# Fitting a nanobody to the surface of HypA

A protein surface that mixes nonpolar side chains, charges and exposed backbone poses a chemical problem: a binder must bury the greasy parts while compensating the polar groups for the water they lose. The target here is such a surface on HypA, a bacterial hydrogenase nickel incorporation protein. All structures and binding changes below are a computational model's predictions rather than observations.

Target sequence: MHELSLLNDLFKKIETVVMDNNAERATHVTVQLGALAHISPNHLREHFDQAKPGTSAENADLEVHLTEQNHPQAQDIMLESIEVE

Starting nanobody: QVQLQESGGGLVQPGGSLRLSCAASGFTFDDYIMSWVRQAPGEGREWVSSISFSGRYAFYAKSVKGRFTIARDNVKNTLYLLMDSLKSDDTAVYYCAKGPGPPLELFTSWGQGTQVTVSS

Numbering runs sequentially along each chain, with no antibody scheme. All mutations are in the nanobody, whose binding loops are CDR1, CDR2 and CDR3. Each variant is compared with the parent sequence, the best design so far, and only an improvement replaces that parent.

## CDR2 and CDR1 beside the target's first helix

What happens when Ser52Phe puts a ring into CDR2? Predicted affinity is lower. Ser52 hydrogen-bonds to the target's Glu15, and phenylalanine has no hydroxyl to do so. The model cannot place the variant reliably, so both the lost bond and crowding by the ring are inferred causes.

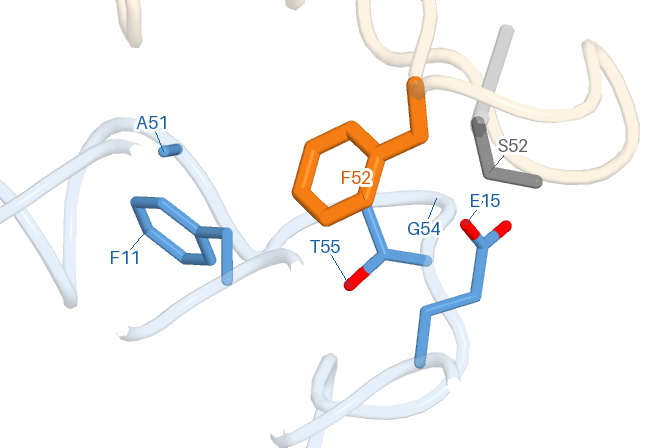
Ser52Phe near target Phe11, Glu15 and Thr55, with the old side chain gray, the new one orange and target residues blue. Here and below, any dashes link polar atoms that lie close in one sampled model; the text follows the consensus of the predictions, so the two can differ.

How does Ser50Ile/Phe53Arg/Leu106Ile fare? It is inferior by the score, and its binding geometry is uncertain. In the parent, Ser50 makes no lasting contact, Phe53 lies against target Asn8, Phe11, Lys12 and Glu15, and Leu106 in CDR3 meets target Leu4. Arginine may sit badly beside the target's positive Lys12, but any of the three mutations could contribute.

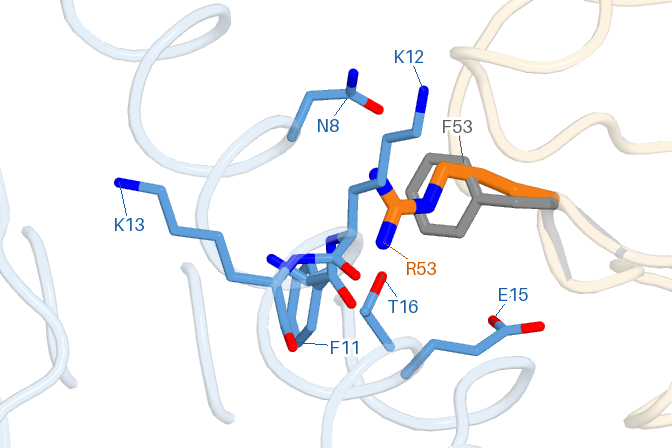
Phe53Arg, overlaid on the parent's pose, near target Asn8, Phe11, Lys12 and Glu15.

Does Phe29Leu in CDR1 make a difference? Predicted affinity is about the same, so Phe29 stays. Neither side chain holds a contact with HypA, which probably explains the indifference.

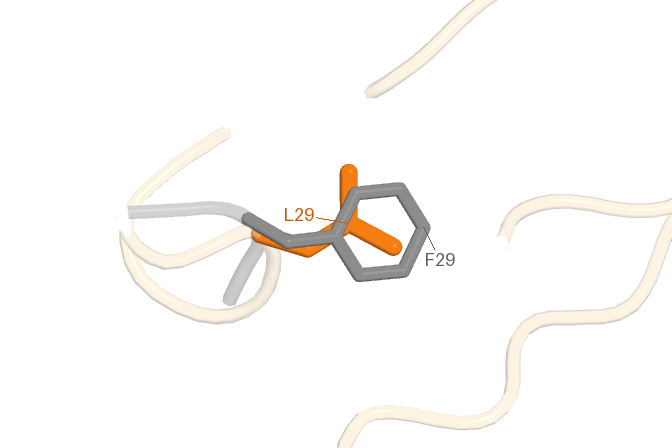
Phe29Leu, with no target residue near enough to draw.

What about the same exchange in CDR2, Phe53Leu? This is a predicted loss, and no dependable complex emerges. The phenyl ring spans the target helix from Asn8 to Glu15. Leucine is also hydrophobic, so the result suggests that a broad, flat ring matters here beyond greasiness alone.

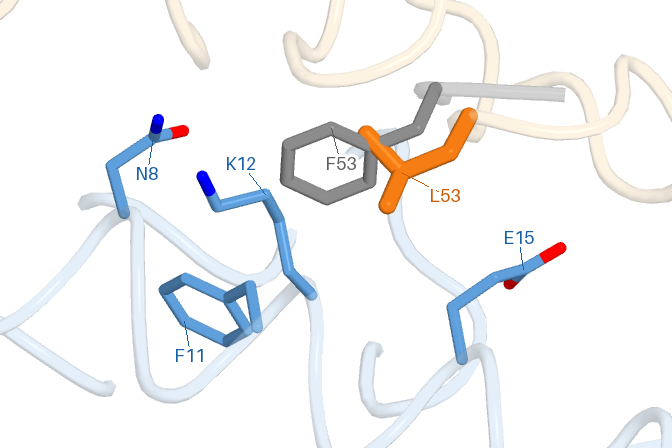
Phe53Leu beside target Asn8, Phe11, Lys12 and Glu15.

## Between the target's helices and around the rim

What does Pro100Phe do in CDR3? It brings a predicted gain and enters the parent sequence. Proline touches only target Ala51, whereas phenylalanine also reaches Leu7, Asn8, Phe11 and Thr55, apparently filling a largely nonpolar space between the helices.

CDR2 adjusts too. The Phe53 backbone gains a hydrogen bond to target Glu15. Tyr57 leaves target Thr55 and moves its hydrogen bond from the backbone of target Glu24 to that of Ala23, which the binder's Arg56 releases.

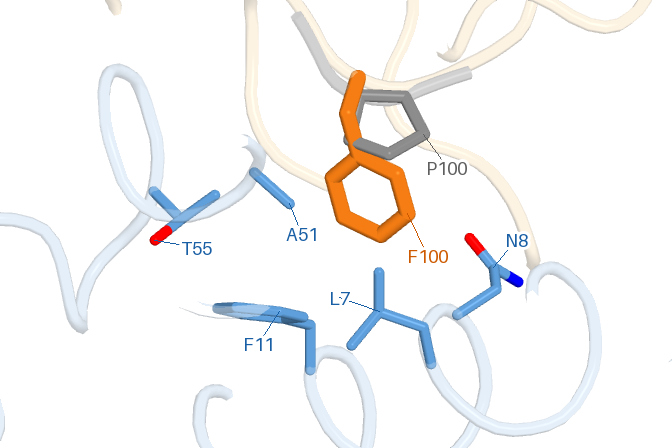
Pro100Phe among target Leu7, Asn8, Phe11, Ala51 and Thr55.

How does CDR1 respond to Asp30Trp? The predicted effect is negative. Asp30 only grazes target Lys12, and tryptophan finds no stable partner. The mutation may trade a loose charge attraction for a large ring with nothing to cover.

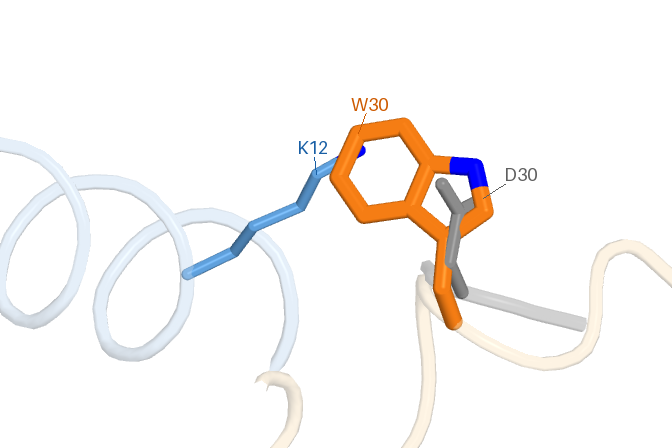
Asp30Trp near target Lys12.

What follows from Tyr57Arg in CDR2? The variant is far less likely to bind, by the model. Tyr57 rests against target Glu15, Glu24 and Ser56 and hydrogen-bonds to the Ala23 backbone. Arginine might seem suited to those glutamates, yet it yields no trustworthy placement. The ring's shape and hydroxyl probably count for more than opposite charge.

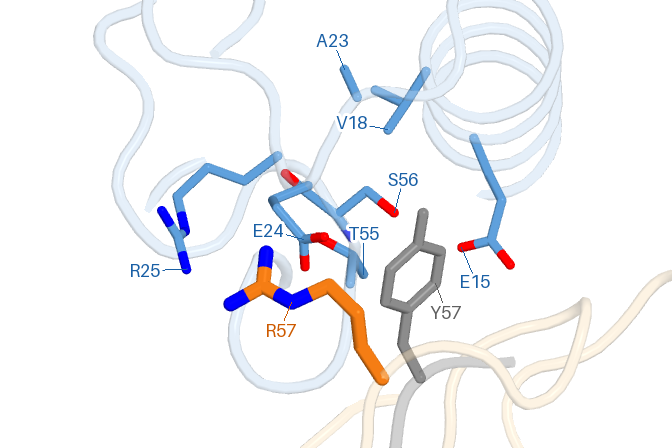
Tyr57Arg near target Glu15, Ala23, Glu24 and Ser56.

How does Leu106Phe in CDR3 compare? Predicted affinity is higher, and the mutation is kept. Leucine in this parent touches target Gln50 and Ala51. Phenylalanine retains both and adds Leu4 and His47, so it plausibly bridges the helices better.

Elsewhere, the CDR2 contacts that shifted with Pro100Phe revert, with Arg56 and Tyr57 again bonding to the backbone of target Ala23 and Glu24, respectively. Pro102 loses touch with target Pro53.

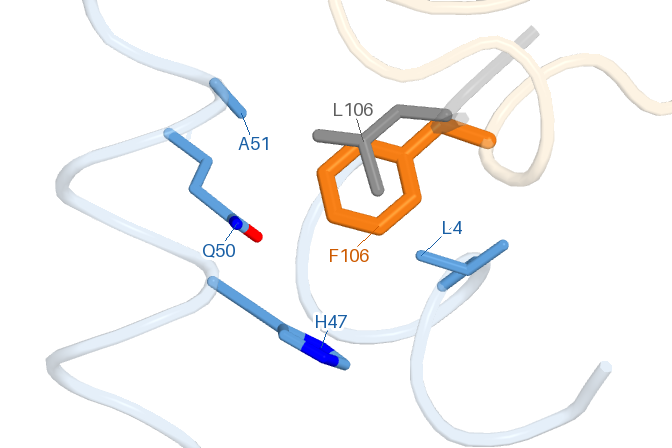
Leu106Phe beside target Leu4, His47, Gln50 and Ala51.

Does Ala58Thr in CDR2 change anything? The predicted effect is about neutral, and the parent keeps alanine. Either residue merely brushes target Gly54, so threonine appears to add little to the interface.

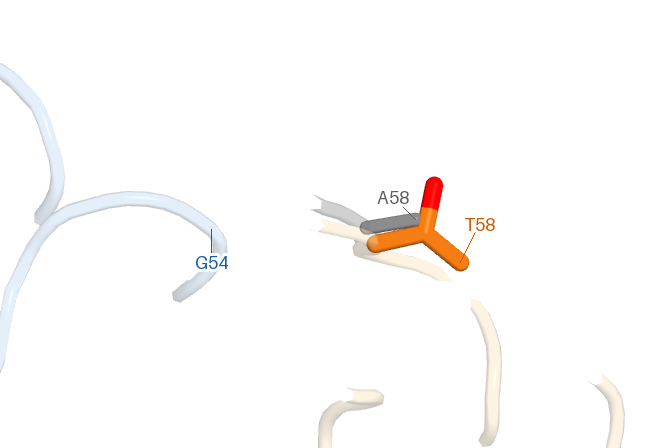
Ala58Thr near target Gly54.

## Around target Asn8 and Lys12, and along the periphery

What comes of moving hydroxyl groups with Tyr32Phe/Phe53Tyr/Phe59Tyr? The variant is superior by the score, and all three mutations carry forward. Residue 32 still leans on target Asn8, and residue 59 on target Pro53 and Gly54. Tyr53 preserves the ring's packing and adds hydrogen bonds to the side chain and backbone of target Asn8. Those bonds are an attractive explanation, although no variant isolates them.

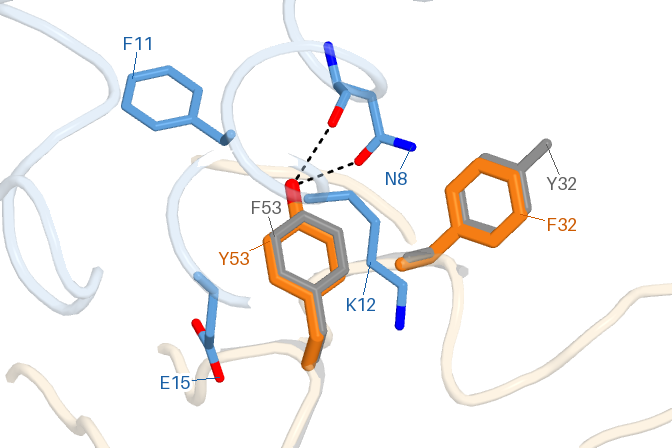
Phe53Tyr and Tyr32Phe beside target Asn8, Phe11, Lys12 and Glu15.

What if Asp31Gly removes a CDR1 side chain? Predicted affinity is essentially unchanged, and Asp31 remains. The salt bridge to target Lys12 disappears, while the binder's backbone still hydrogen-bonds to target Asn8. Surface salt bridges often contribute little because water competes for both charges, which may be the case here.

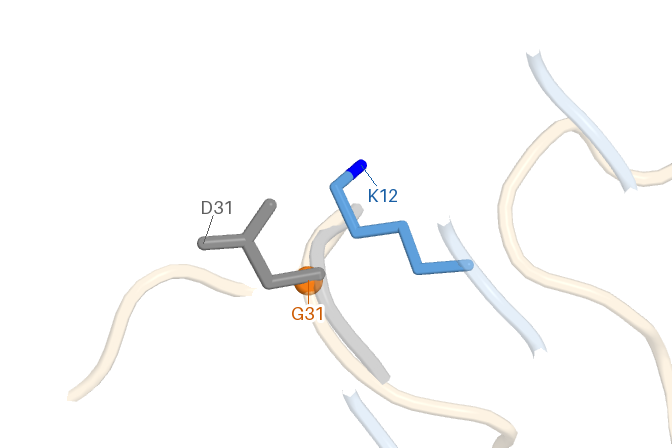
Asp31Gly near target Lys12.

Where does Asp30Glu/Phe32Ile/Tyr57Gln lead? It gives a large predicted loss, with no clear bound arrangement. In the parent, the Asp30 backbone bonds to target Lys12 and Phe32 covers target Asn8. Tyr57 meets target Glu15, Arg25, Thr55 and Ser56 and bonds to the Glu24 backbone. Losing that tyrosine is a reasonable suspect given Tyr57Arg, but the CDR1 mutations may share the blame.

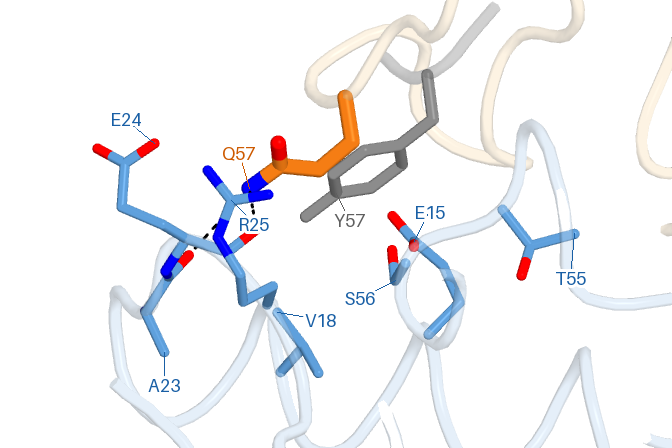
Tyr57Gln near target Glu15, Glu24, Arg25, Thr55 and Ser56.

What is the effect of Glu105Ile in CDR3? By the model, this variant is less likely to bind. Glutamate only skims target Leu4, and isoleucine forms no persistent contact despite that nonpolar neighbor. So small a change in contacts does not explain the result.

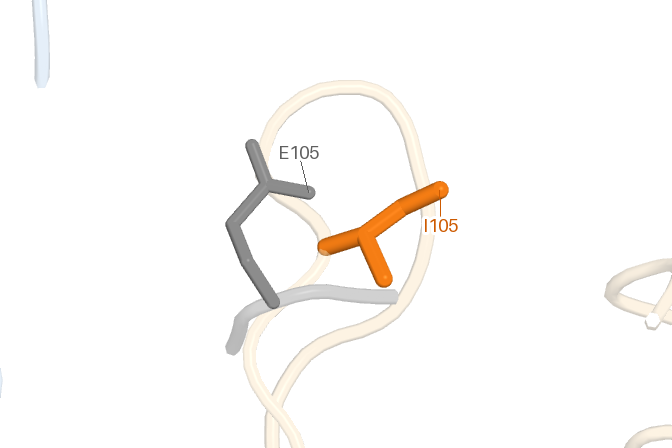
Glu105Ile, with the parent overlaid on the variant's pose and no target residue near enough to draw.

How does the polar set Phe32Arg/Tyr53Lys/Phe100Gln perform? Predicted affinity is far lower, and the model settles on no convincing complex. All three parent rings touch target Asn8, with Tyr53 also hydrogen-bonding to it and Phe100 reaching target Leu7 and Ala51. Lost packing and new positive charges near target Lys12 could both hurt, and their shares cannot be separated.

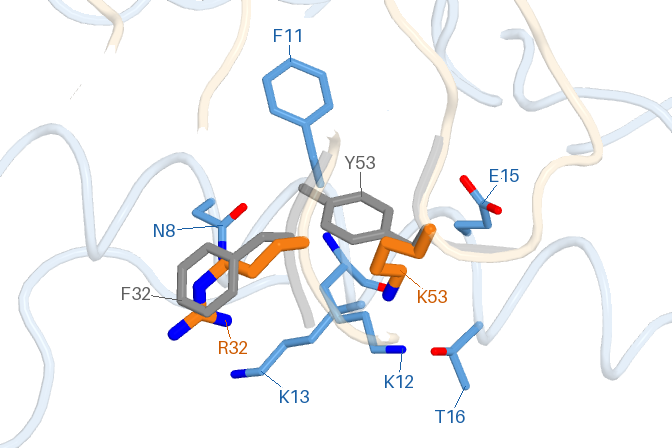
Tyr53Lys and Phe32Arg, overlaid on the parent's pose, near target Asn8, Phe11, Lys12 and Glu15.

What does Ala58Thr do in the present parent sequence? This time the predicted effect is positive, and Thr58 is adopted. Contact with target Gly54 stays marginal, so the contacts offer no explanation. The parent now carries Tyr59 next door, among other mutations, but any link is conjecture.

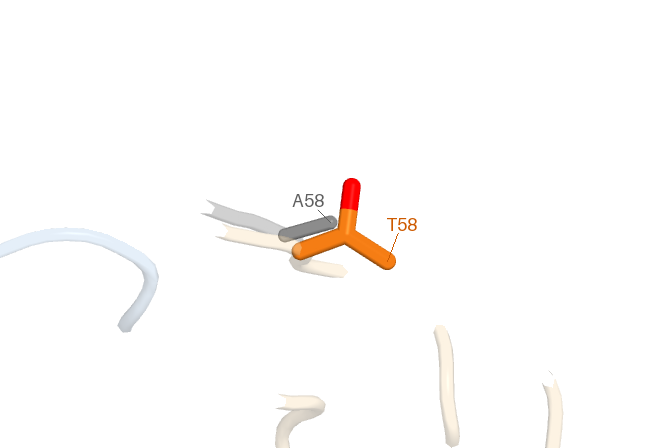
Ala58Thr, with no target residue close enough to show.

What happens when Asp31Glu/Tyr53Glu/Glu105Arg alters all three loops? The variant is far inferior by the score and cannot be positioned with confidence. In the parent, Asp31 pairs with target Lys12, Glu105 lies at the fringe by target Leu4, and Tyr53 packs along the helix and bonds to target Asn8. Replacing that ring with an acid near target Glu15 is a plausible cause, though untested alone.

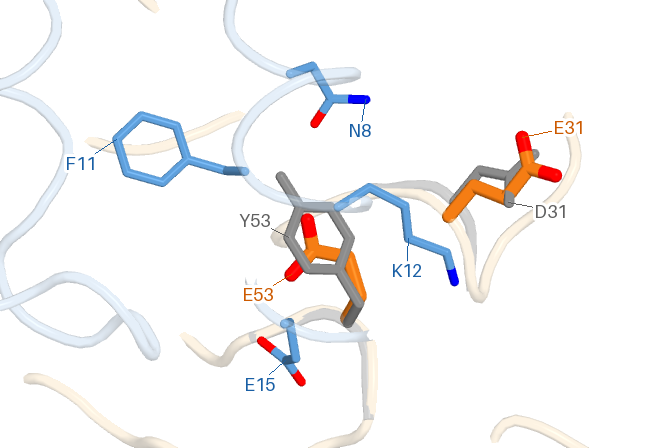
Tyr53Glu and Asp31Glu, overlaid on the parent's pose, near target Asn8, Phe11, Lys12 and Glu15.

## Around target Ala51 and the adjoining loop

How does an amide serve in CDR3, as in Phe106Gln? The predicted effect is strongly negative. Phenylalanine covers target Leu4, His47, Gln50 and Ala51, while glutamine holds on to none of them. Other contacts shift: Tyr57 loses target Arg25 and Thr55, and Tyr59 loses target Pro53. New hydrogen bonds from CDR2 and packing of Ile33 on target Thr55 evidently do not compensate. This patch seems to need a broad nonpolar partner.

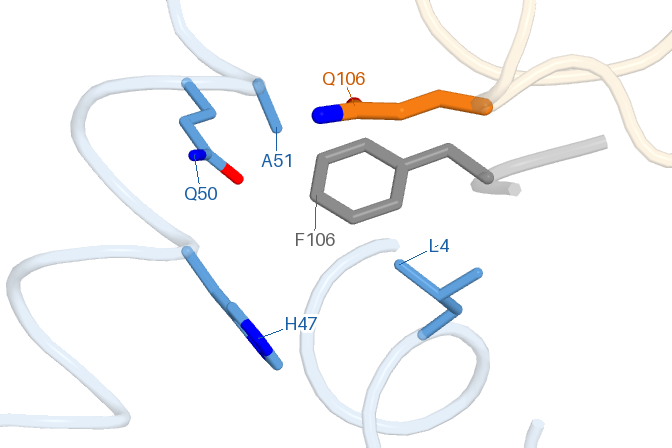
Phe106Gln beside target Leu4, His47, Gln50 and Ala51.

What results from Arg56Leu/Thr58Pro/Phe59's successor being changed as well, in full Arg56Leu/Thr58Pro/Tyr59Asp? The predicted loss is large. Leu56 touches target Met19 but lacks arginine's bond to the target's Ala23 backbone. Pro58 has no lasting contact, and Asp59 keeps target Gly54 while losing Pro53, although Tyr57 gains packing on target Glu24. Proline might also strain CDR2, and no single mutation can be blamed.

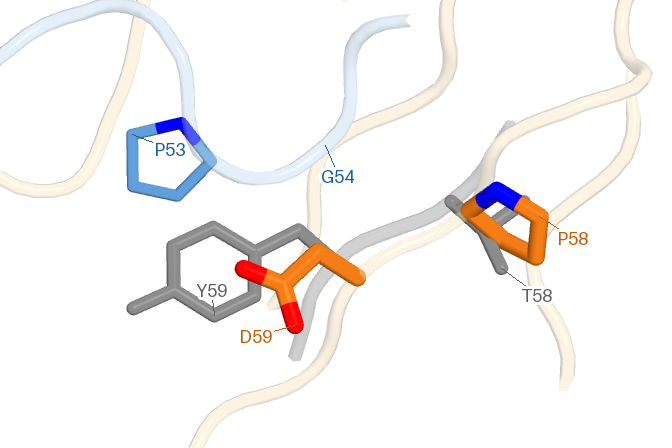
Tyr59Asp and Thr58Pro near target Pro53 and Gly54.

How does Phe100Leu in CDR3 turn out? The variant is more likely to bind, by the model, and becomes the parent sequence. Just before this mutation, Phe100 touches target Asn8, Phe11 and Ala51. Leucine keeps these and adds Leu7, while Tyr57 gains packing on target Glu24. A branched side chain may fit between the helices more comfortably, a tentative reading because phenylalanine also reaches target Leu7 in earlier parents.

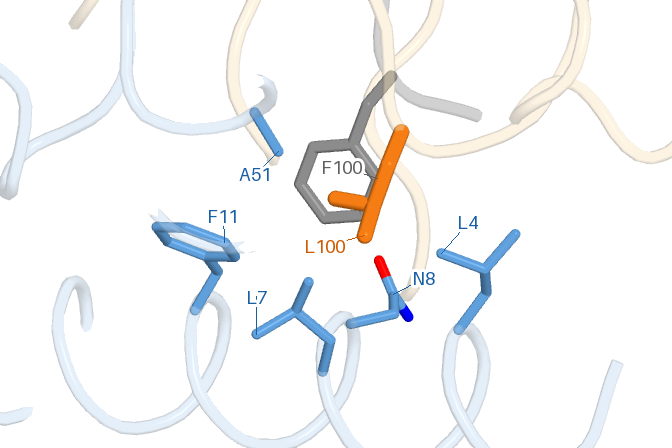
Phe100Leu among target Leu4, Leu7, Asn8, Phe11 and Ala51.

## The whole interface

The best design carries Tyr32Phe/Phe53Tyr/Ala58Thr/Phe59Tyr/Pro100Leu/Leu106Phe. Its predicted affinity is far higher than the starting nanobody's, and its interface is modelled with confidence.

Final sequence: QVQLQESGGGLVQPGGSLRLSCAASGFTFDDFIMSWVRQAPGEGREWVSSISYSGRYTYYAKSVKGRFTIARDNVKNTLYLLMDSLKSDDTAVYYCAKGLGPPLEFFTSWGQGTQVTVSS

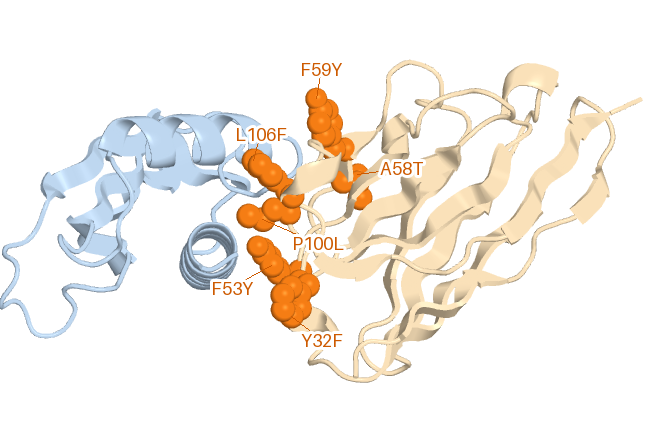
The final complex, with HypA pale blue, the nanobody pale orange and side chains that differ from the start as orange spheres.

The predictions favor hydrophobic CDR3 side chains matched to their sites. At binder position 100, between target Leu7, Phe11 and Ala51, leucine is preferred to phenylalanine, and phenylalanine to proline. Position 106 does best with phenylalanine across target Leu4 and His47.

In CDR2, they favor an aromatic ring at 53, where the best design's tyrosine bonds to target Asn8, and tyrosine at 57 against the backbone of target Glu24. Ser52 and Ser54 supply small hydrogen-bonding partners for target Glu15, Arg56 bonds to the target's Ala23 backbone, and a ring at 59 covers target Pro53. In CDR1, a ring at 32 rests on target Asn8, while the salt bridge from Asp31 appears dispensable.

The predictions argue against bulky rings at 30 and 52, isoleucine at 105, leucine at 53, and trading the interface's aromatic rings for charged or amide side chains, even where an opposite charge lies nearby.